User: My target is an integrase DNA-binding domain-containing protein from Novosphingobium: MPLKELEVKYAPRRQRPYKLSDGGGLHVLVQPNGSKLWRLKYRFNGKEKLLSFGKYPDVTLATARAKRGEAKALLADGVDPAALRQAEQKEPSVGFGDCLTGSTMPFRRHDR
My starting nanobody is: EVQLVESGGGLVQAGGSLRLSCVASGITISGKYMAWYRQPPGNERDWVATIGIRSRVYADSVKGRFTVSRDNAKNTLYLQMNSLEPEDTATYYCWDLIRRIWGQGTLVTVSS

This is the structural model for those sequences.
Amino acid sequence: MPLKELEVKYAPRRQRPYKLSDGGGLHVLVQPNGSKLWRLKYRFNGKEKLLSFGKYPDVTLATARAKRGEAKALLADGVDPAALRQAEQKEPSVGFGDCLTGSTMPFRRHDR
Amino acid sequence: EVQLVESGGGLVQAGGSLRLSCVASGITISGKYMAWYRQPPGNERDWVATIGIRSRVYADSVKGRFTVSRDNAKNTLYLQMNSLEPEDTATYYCWDLIRRIWGQGTLVTVSS
Repeated sequence: MPLKELEVKYAPRRQRPYKLSDGGGLHVLVQPNGSKLWRLKYRFNGKEKLLSFGKYPDVTLATARAKRGEAKALLADGVDPAALRQAEQKEPSVGFGDCLTGSTMPFRRHDR
Repeated sequence: EVQLVESGGGLVQAGGSLRLSCVASGITISGKYMAWYRQPPGNERDWVATIGIRSRVYADSVKGRFTVSRDNAKNTLYLQMNSLEPEDTATYYCWDLIRRIWGQGTLVTVSS
């Protein structure tokens, strides 16, 4: 049931967009142009919602699963992950222009 | 300055148990979203578990074997690891979801 890395890596383009599911609402959308977008489908206050986690391979399967885990914890506490996502995007970035965590320290990477 | 310091790693036989600790300073972890990640040798960091206000969510590979918890009085996050397997061998990291801060890591080696 869960995806394997090779399934995402070698997912073919098709004429129409299609999804490969990892379970728990997480899927990768494979678009006709070959782009692969991670999305989380979830429900909040009775409404179905969709949260984008970014593109494969910049966002790996492991990272997408981590973002799902974080979202699931928020949902279990009654917090909309989309609201946290907006606050996160507004936070000032430390280390402007030099990407303190991006080049040699993937463990401190902030996916923005 | 916020710091997260992991401890409790070591060498353990398959089937054994360990409890990891992550002591926080400069921040109160009560009511915060915290997580455990692990990095197997030669691999990327994988999500292990997230603890929220009341929520605890786990990666499928550790569900039923690992338990995340915290002691607010000691400002410490725990990971109880039972039924350890060789594939659990990794450096384990504590993570603050909101502040996006990593600890330094503690090595766990599980021998056959």
Where do they meet?

Expert: On a mostly helical patch. Numbering each chain sequentially, the binder's Tyr33 and CDR2 loop gather around target Ala73 and Asp77, its framework covers target Ala62, Ala66 and Gly69, and its CDR3 reaches target Glu70, Leu84 and Glu88. All structures and binding outcomes here are computed, not measured.

User: True or false: S55K/R100N strengthens binding.

Expert: False; predicted binding gets far weaker. Binder Ser55 hydrogen-bonds to target Asp77 and the Ala73 backbone, while binder Arg100 forms a salt bridge with target Glu88. The variant has no reliable pose, so the start remains the running best.

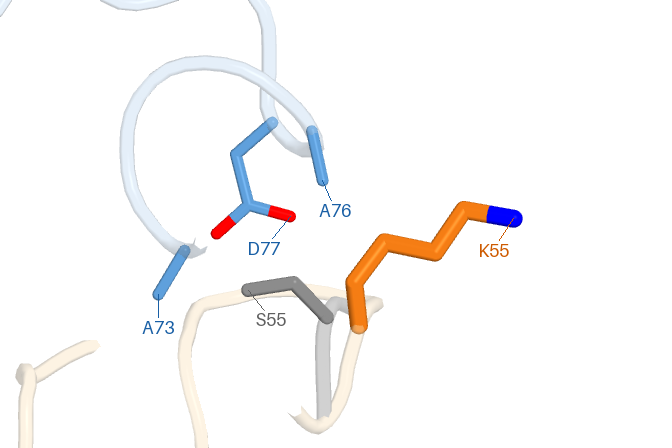
S55K overlaid on the earlier pose, with the old side chain gray, the new orange, and target Ala73, Ala76 and Asp77 blue. Here and below, any dashes link polar atoms that lie close in one sampled model; the text goes by what most predictions agree on, which may be fewer bonds.

User: With Y33Q/T50A, does the binder hold on any differently?

Expert: Yes, it is predicted to lose much of its hold, with no settled pose. Binder Tyr33 lies against target Ala73 and Leu74 and hydrogen-bonds to Asp77; binder Thr50 also touches that alanine. Smaller side chains may leave this patch poorly covered.

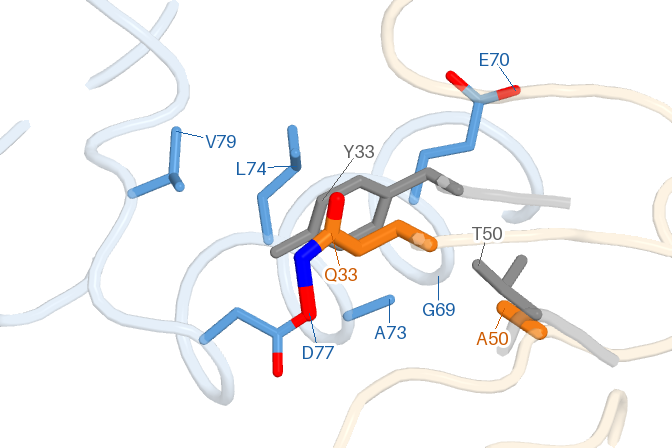
Y33Q/T50A with target Ala73, Leu74 and Asp77.

User: I only have budget for variants that improve binding. Does V57I/R100H qualify?

Expert: It doesn't; predicted binding goes down. Binder Ile57 keeps valine's contacts with target Lys72 and Ala73. Binder His100 trades the salt bridge to target Glu88 for a hydrogen bond, possibly weakening the attraction.

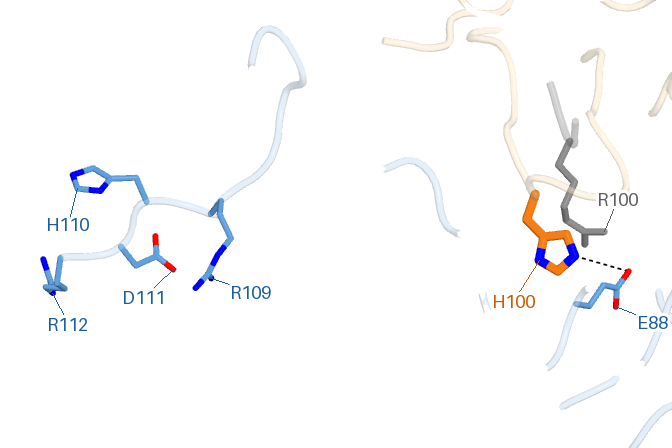
R100H with target Glu88.

User: Any binding penalty from L97R/R100Q?

Expert: None; it's a predicted bonus, and this becomes the running best. Binder Leu97 only rests against target Glu70, whereas arginine adds salt bridges to target Glu70 and Glu88 and touches Leu84. Binder Gln100 gives up arginine's bridge, but also its unfavorable proximity to target Lys67. Better-placed charge may outweigh what the shifted pose loses: hydrogen bonds from binder Tyr37 and Trp95 to target Glu70, and binder Ile98's contact with target Leu84.

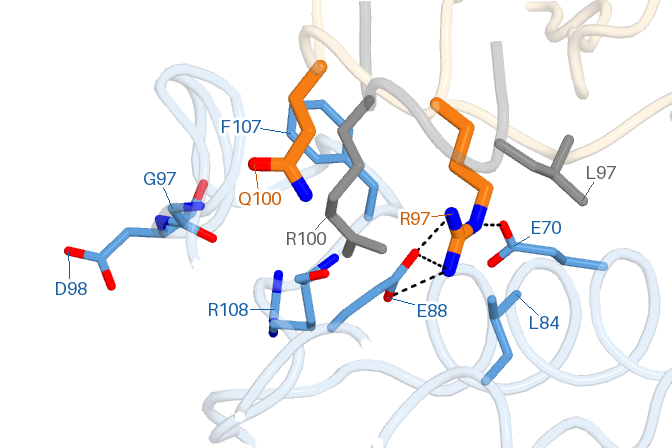
L97R/R100Q with target Glu70, Leu84 and Glu88.

User: Does Y33L/I98M make the association less stable?

Expert: Yes, the modelled association is less stable than the running best's. Binder Met98 gains contact with target Leu84, but binder Leu33 touches target Glu70 instead of Ala73 and Leu74, and cannot make tyrosine's hydrogen bond to Asp77.

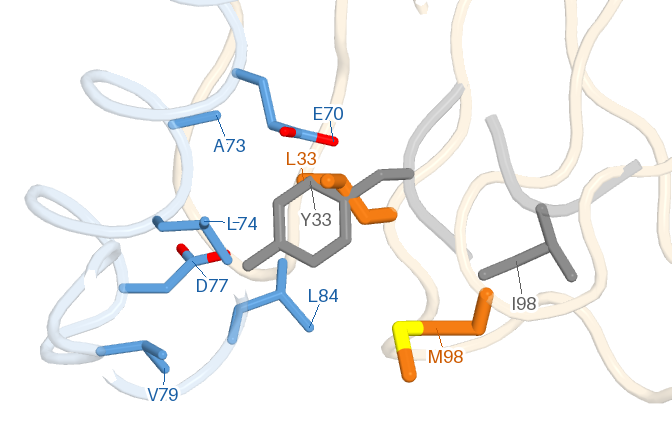
Y33L/I98M with target Glu70, Ala73, Leu74, Asp77 and Leu84.

User: If G52N/R97Y were made, would binding suffer?

Expert: Yes, predicted binding would suffer badly, with no dependable pose. Tyrosine cannot form binder Arg97's salt bridges, and asparagine may crowd the spot where binder Gly52 grazes target Asp77.

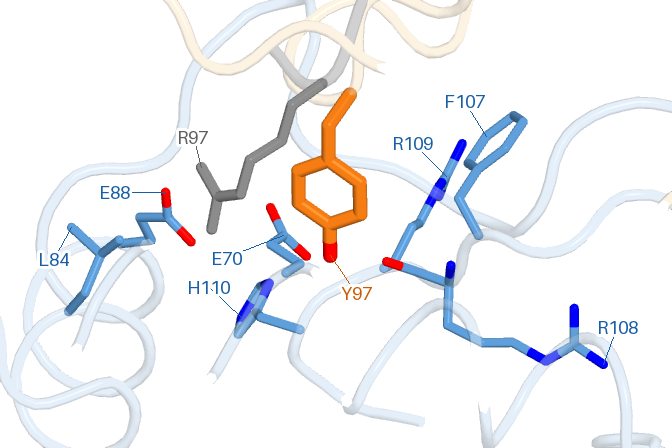
R97Y overlaid on the earlier pose, with target Glu70, Leu84 and Glu88.

User: True or false: I98L/I101T strengthens binding.

Expert: True, predicted binding improves greatly, making this the running best. The pose shifts, but neither CDR3 position steadily touches the target before or after, so the contacts don't explain the gain.

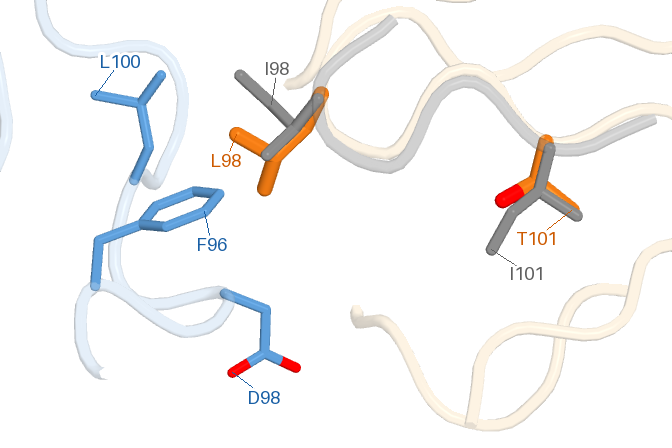
I98L/I101T with target Phe96, Asp98 and Leu100.

User: Does G31N/I53K change the binder's hold?

Expert: Yes, its computed hold loosens. Binder position 31 has no lasting contact either way. Binder Lys53 keeps the backbone hydrogen bond to target Asp77 but loses isoleucine's packing there, and gains no salt bridge despite its charge.

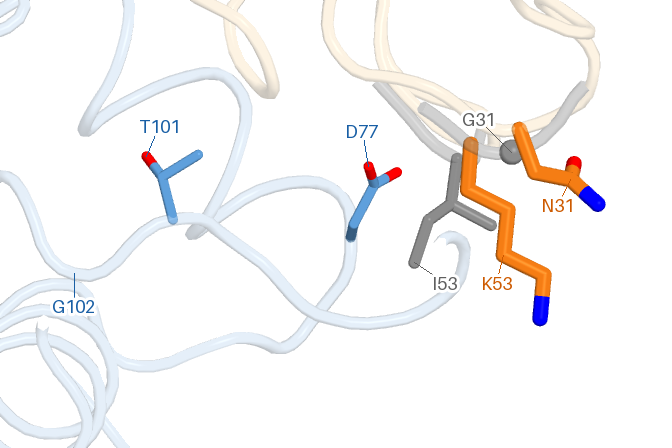
G31N/I53K with target Asp77, Thr101 and Gly102.

User: Does I53Q/V57Y qualify for my budget?

Expert: It doesn't; predicted binding drops sharply, and the pose is uncertain. Binder Ile53 leans on target Asp77, and binder Val57 on target Lys72 and Ala73. Glutamine may pack less well, or tyrosine may be too bulky.

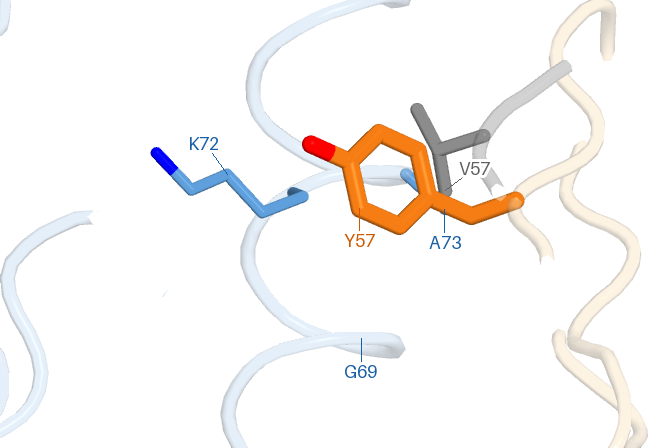
V57Y with target Gly69, Lys72 and Ala73.

User: Any penalty from G26L/S30L?

Expert: Yes, a predicted penalty. The pose moves, but these CDR1 positions make no consistent target contact in either design, leaving the cause unclear.

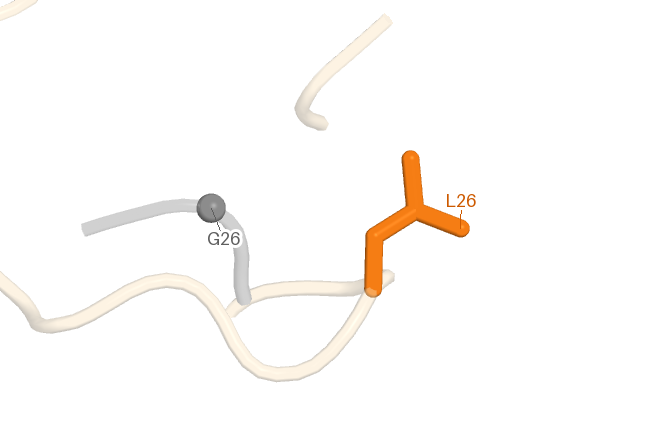
G26L with the old binder overlaid on the new pose and no target residue close enough to draw.

User: Does G26N/R97W destabilize the association?

Expert: Yes, it is predicted to be far less stable, with no convincing pose. Binder Gly26 has no steady contact to lose, whereas tryptophan removes the charge pairing binder Arg97 with target Glu70 and Glu88. Either swap could contribute.

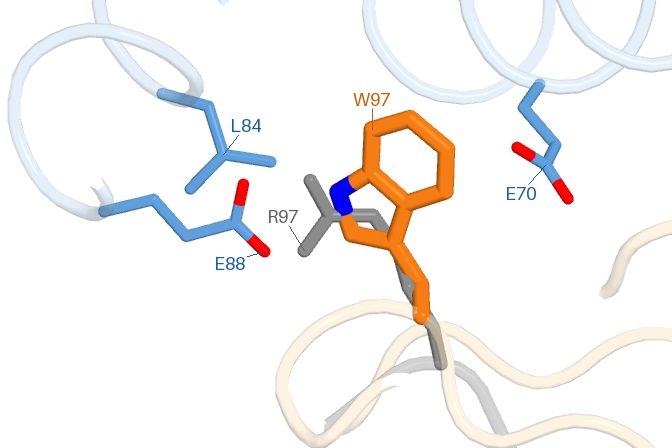
R97W with target Glu70, Leu84 and Glu88.

User: Would binding suffer with I53N/L98H?

Expert: Yes, it is expected to suffer. Binder position 98 still lacks a steady contact. Binder Asn53, like lysine, retains the backbone hydrogen bond to target Asp77 without the packing, suggesting that isoleucine's side chain matters too.

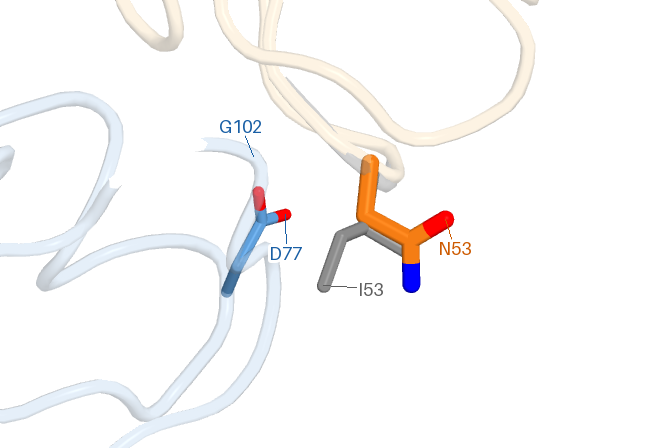
I53N with target Asp77 and Gly102.

User: True or false: T50Y/S55Y strengthens binding.

Expert: False; computed binding is far weaker, and no clear pose emerges. Binder Thr50 and Ser55 both sit against target Ala73, with the serine also touching Ala76 and hydrogen-bonding to Asp77. Aromatic rings probably don't fit so close to the helix.

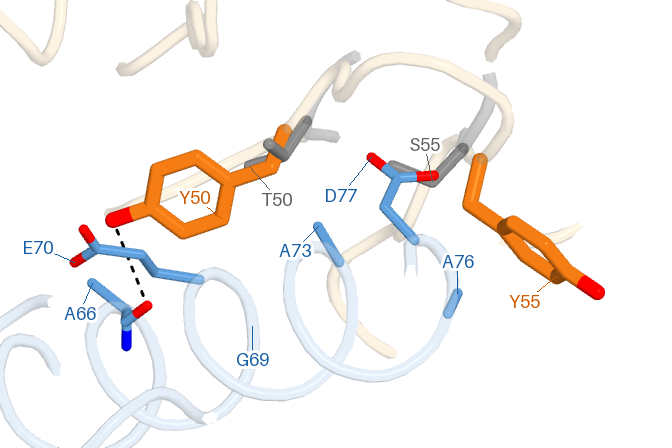
T50Y/S55Y with target Ala73, Ala76 and Asp77.

User: If we swap in G31R/S55T, does the binder hold on differently?

Expert: Yes, its predicted hold is much weaker, with no trustworthy pose. Threonine keeps a hydroxyl, but its extra methyl may disturb binder Ser55's hydrogen bonds to target Ala73 and Asp77. Binder Gly31 makes no steady contact, though arginine there could also hurt.

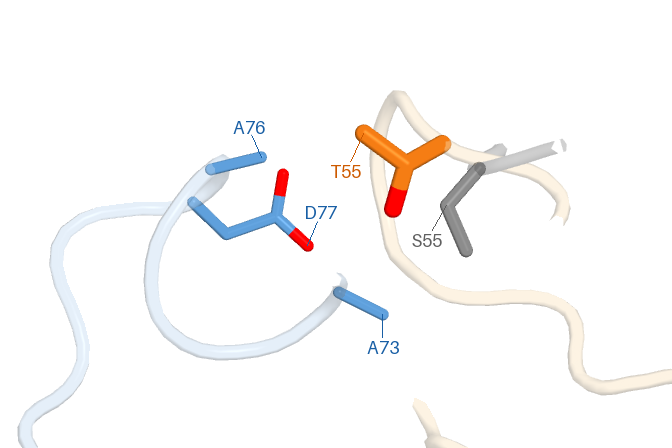
S55T with target Ala73, Ala76 and Asp77.

User: Does T50I/R97K earn a place in my budget?

Expert: It doesn't; predicted binding falls steeply. Binder Lys97 keeps the salt bridges to target Glu70 and Glu88, while binder Ile50 touches target Gly69 and Glu70 as well as Ala73. The pose shifts, but these contacts don't account for the loss.

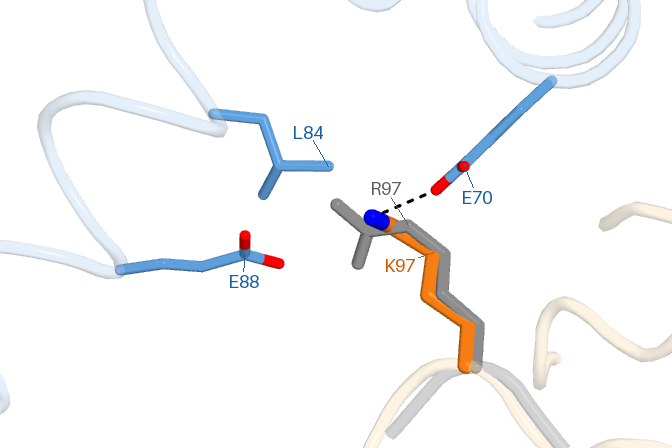
R97K with target Glu70, Leu84 and Glu88.

User: Any binding penalty from I53L/R97I?

Expert: Yes, a large predicted penalty, with the pose unresolved. Isoleucine cannot replace binder Arg97's charge beside the target glutamates, and leucine may fit target Asp77 differently from binder Ile53.

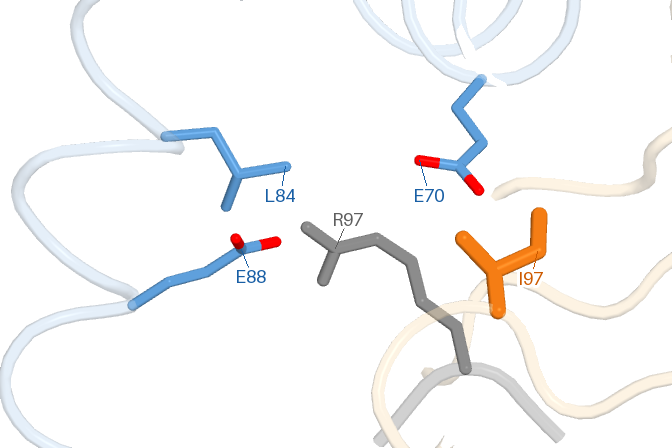
R97I with target Glu70, Leu84 and Glu88.

User: Does G52R/S55I make the association less stable?

Expert: Yes, much less stable in the prediction, which finds no firm pose. Isoleucine lacks binder Ser55's hydrogen-bonding hydroxyl, and arginine adds bulk where binder Gly52 skims target Asp77, possibly crowding the loop.

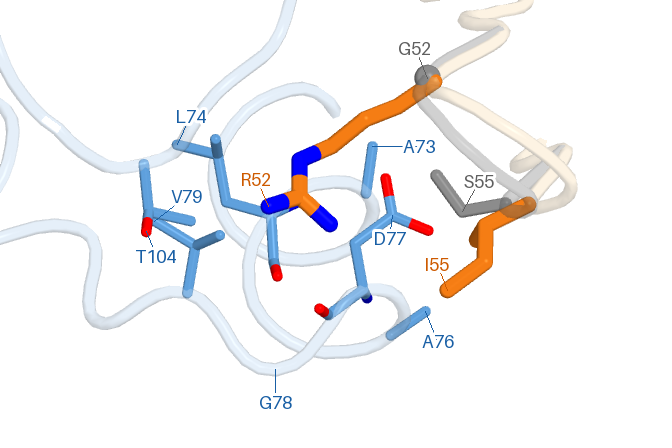
G52R/S55I overlaid on the earlier pose, with target Ala73, Ala76 and Asp77.

User: If K32Q/R97Y were made, would binding suffer?

Expert: Yes, modelled binding would suffer heavily. Binder position 32 has no regular contact either way. Binder Tyr97 touches target Glu70 and Leu100, but the salt bridges vanish. The shifted pose also separates binder Glu44 from the like-charged target Glu5, apparently too little to compensate.

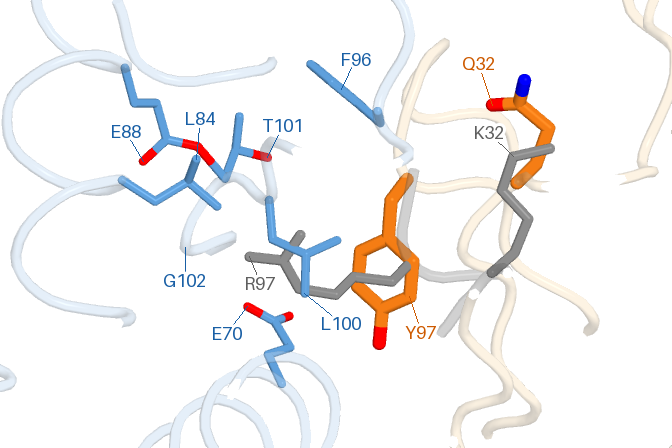
K32Q/R97Y with target Glu70, Glu88 and Leu100.

User: Which design is best overall?

Expert: The one carrying L97R/I98L/R100Q/I101T, which has a confidently modelled interface and is predicted to bind far better than the start: EVQLVESGGGLVQAGGSLRLSCVASGITISGKYMAWYRQPPGNERDWVATIGIRSRVYADSVKGRFTVSRDNAKNTLYLQMNSLEPEDTATYYCWDRLRQTWGQGTLVTVSS

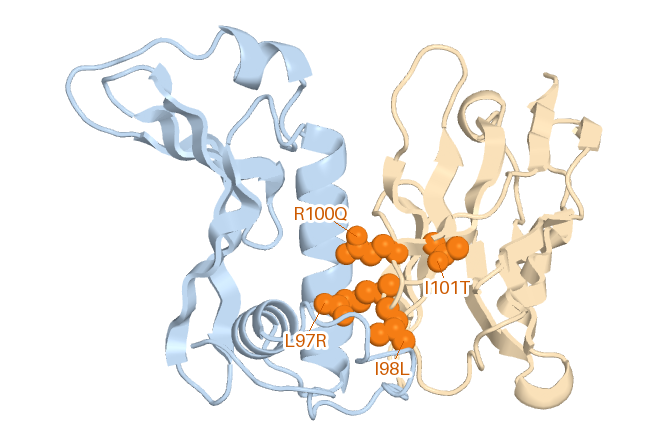
The final complex, with the target pale blue, the binder pale orange and changed side chains as orange spheres.

User: What does this target want from a binder?

Expert: The predictions favor arginine at binder position 97, bridging target Glu70 and Glu88. Around target Ala73 and Asp77, they favor the binder's aromatic, hydrogen-bonding Tyr33, its small Thr50, Gly52 and Ser55, and its branched, nonpolar Ile53 and Val57, with the CDR2 backbone also bonding to that aspartate. Binder Tyr37, Glu44 and Trp47 supply framework contacts, though no swap tests them. Binder Gln100 accompanies Arg97, and Leu98 with Thr101 is favored for reasons the contacts don't reveal.

The predictions disfavor added bulk at binder positions 50, 52 and 55, losing the ring at 33 or the packing at 53, and uncharged residues at 97. Even the variant with lysine there fares poorly, so keeping the salt bridges is no guarantee. Because the swaps come in pairs, each single-position preference remains an inference.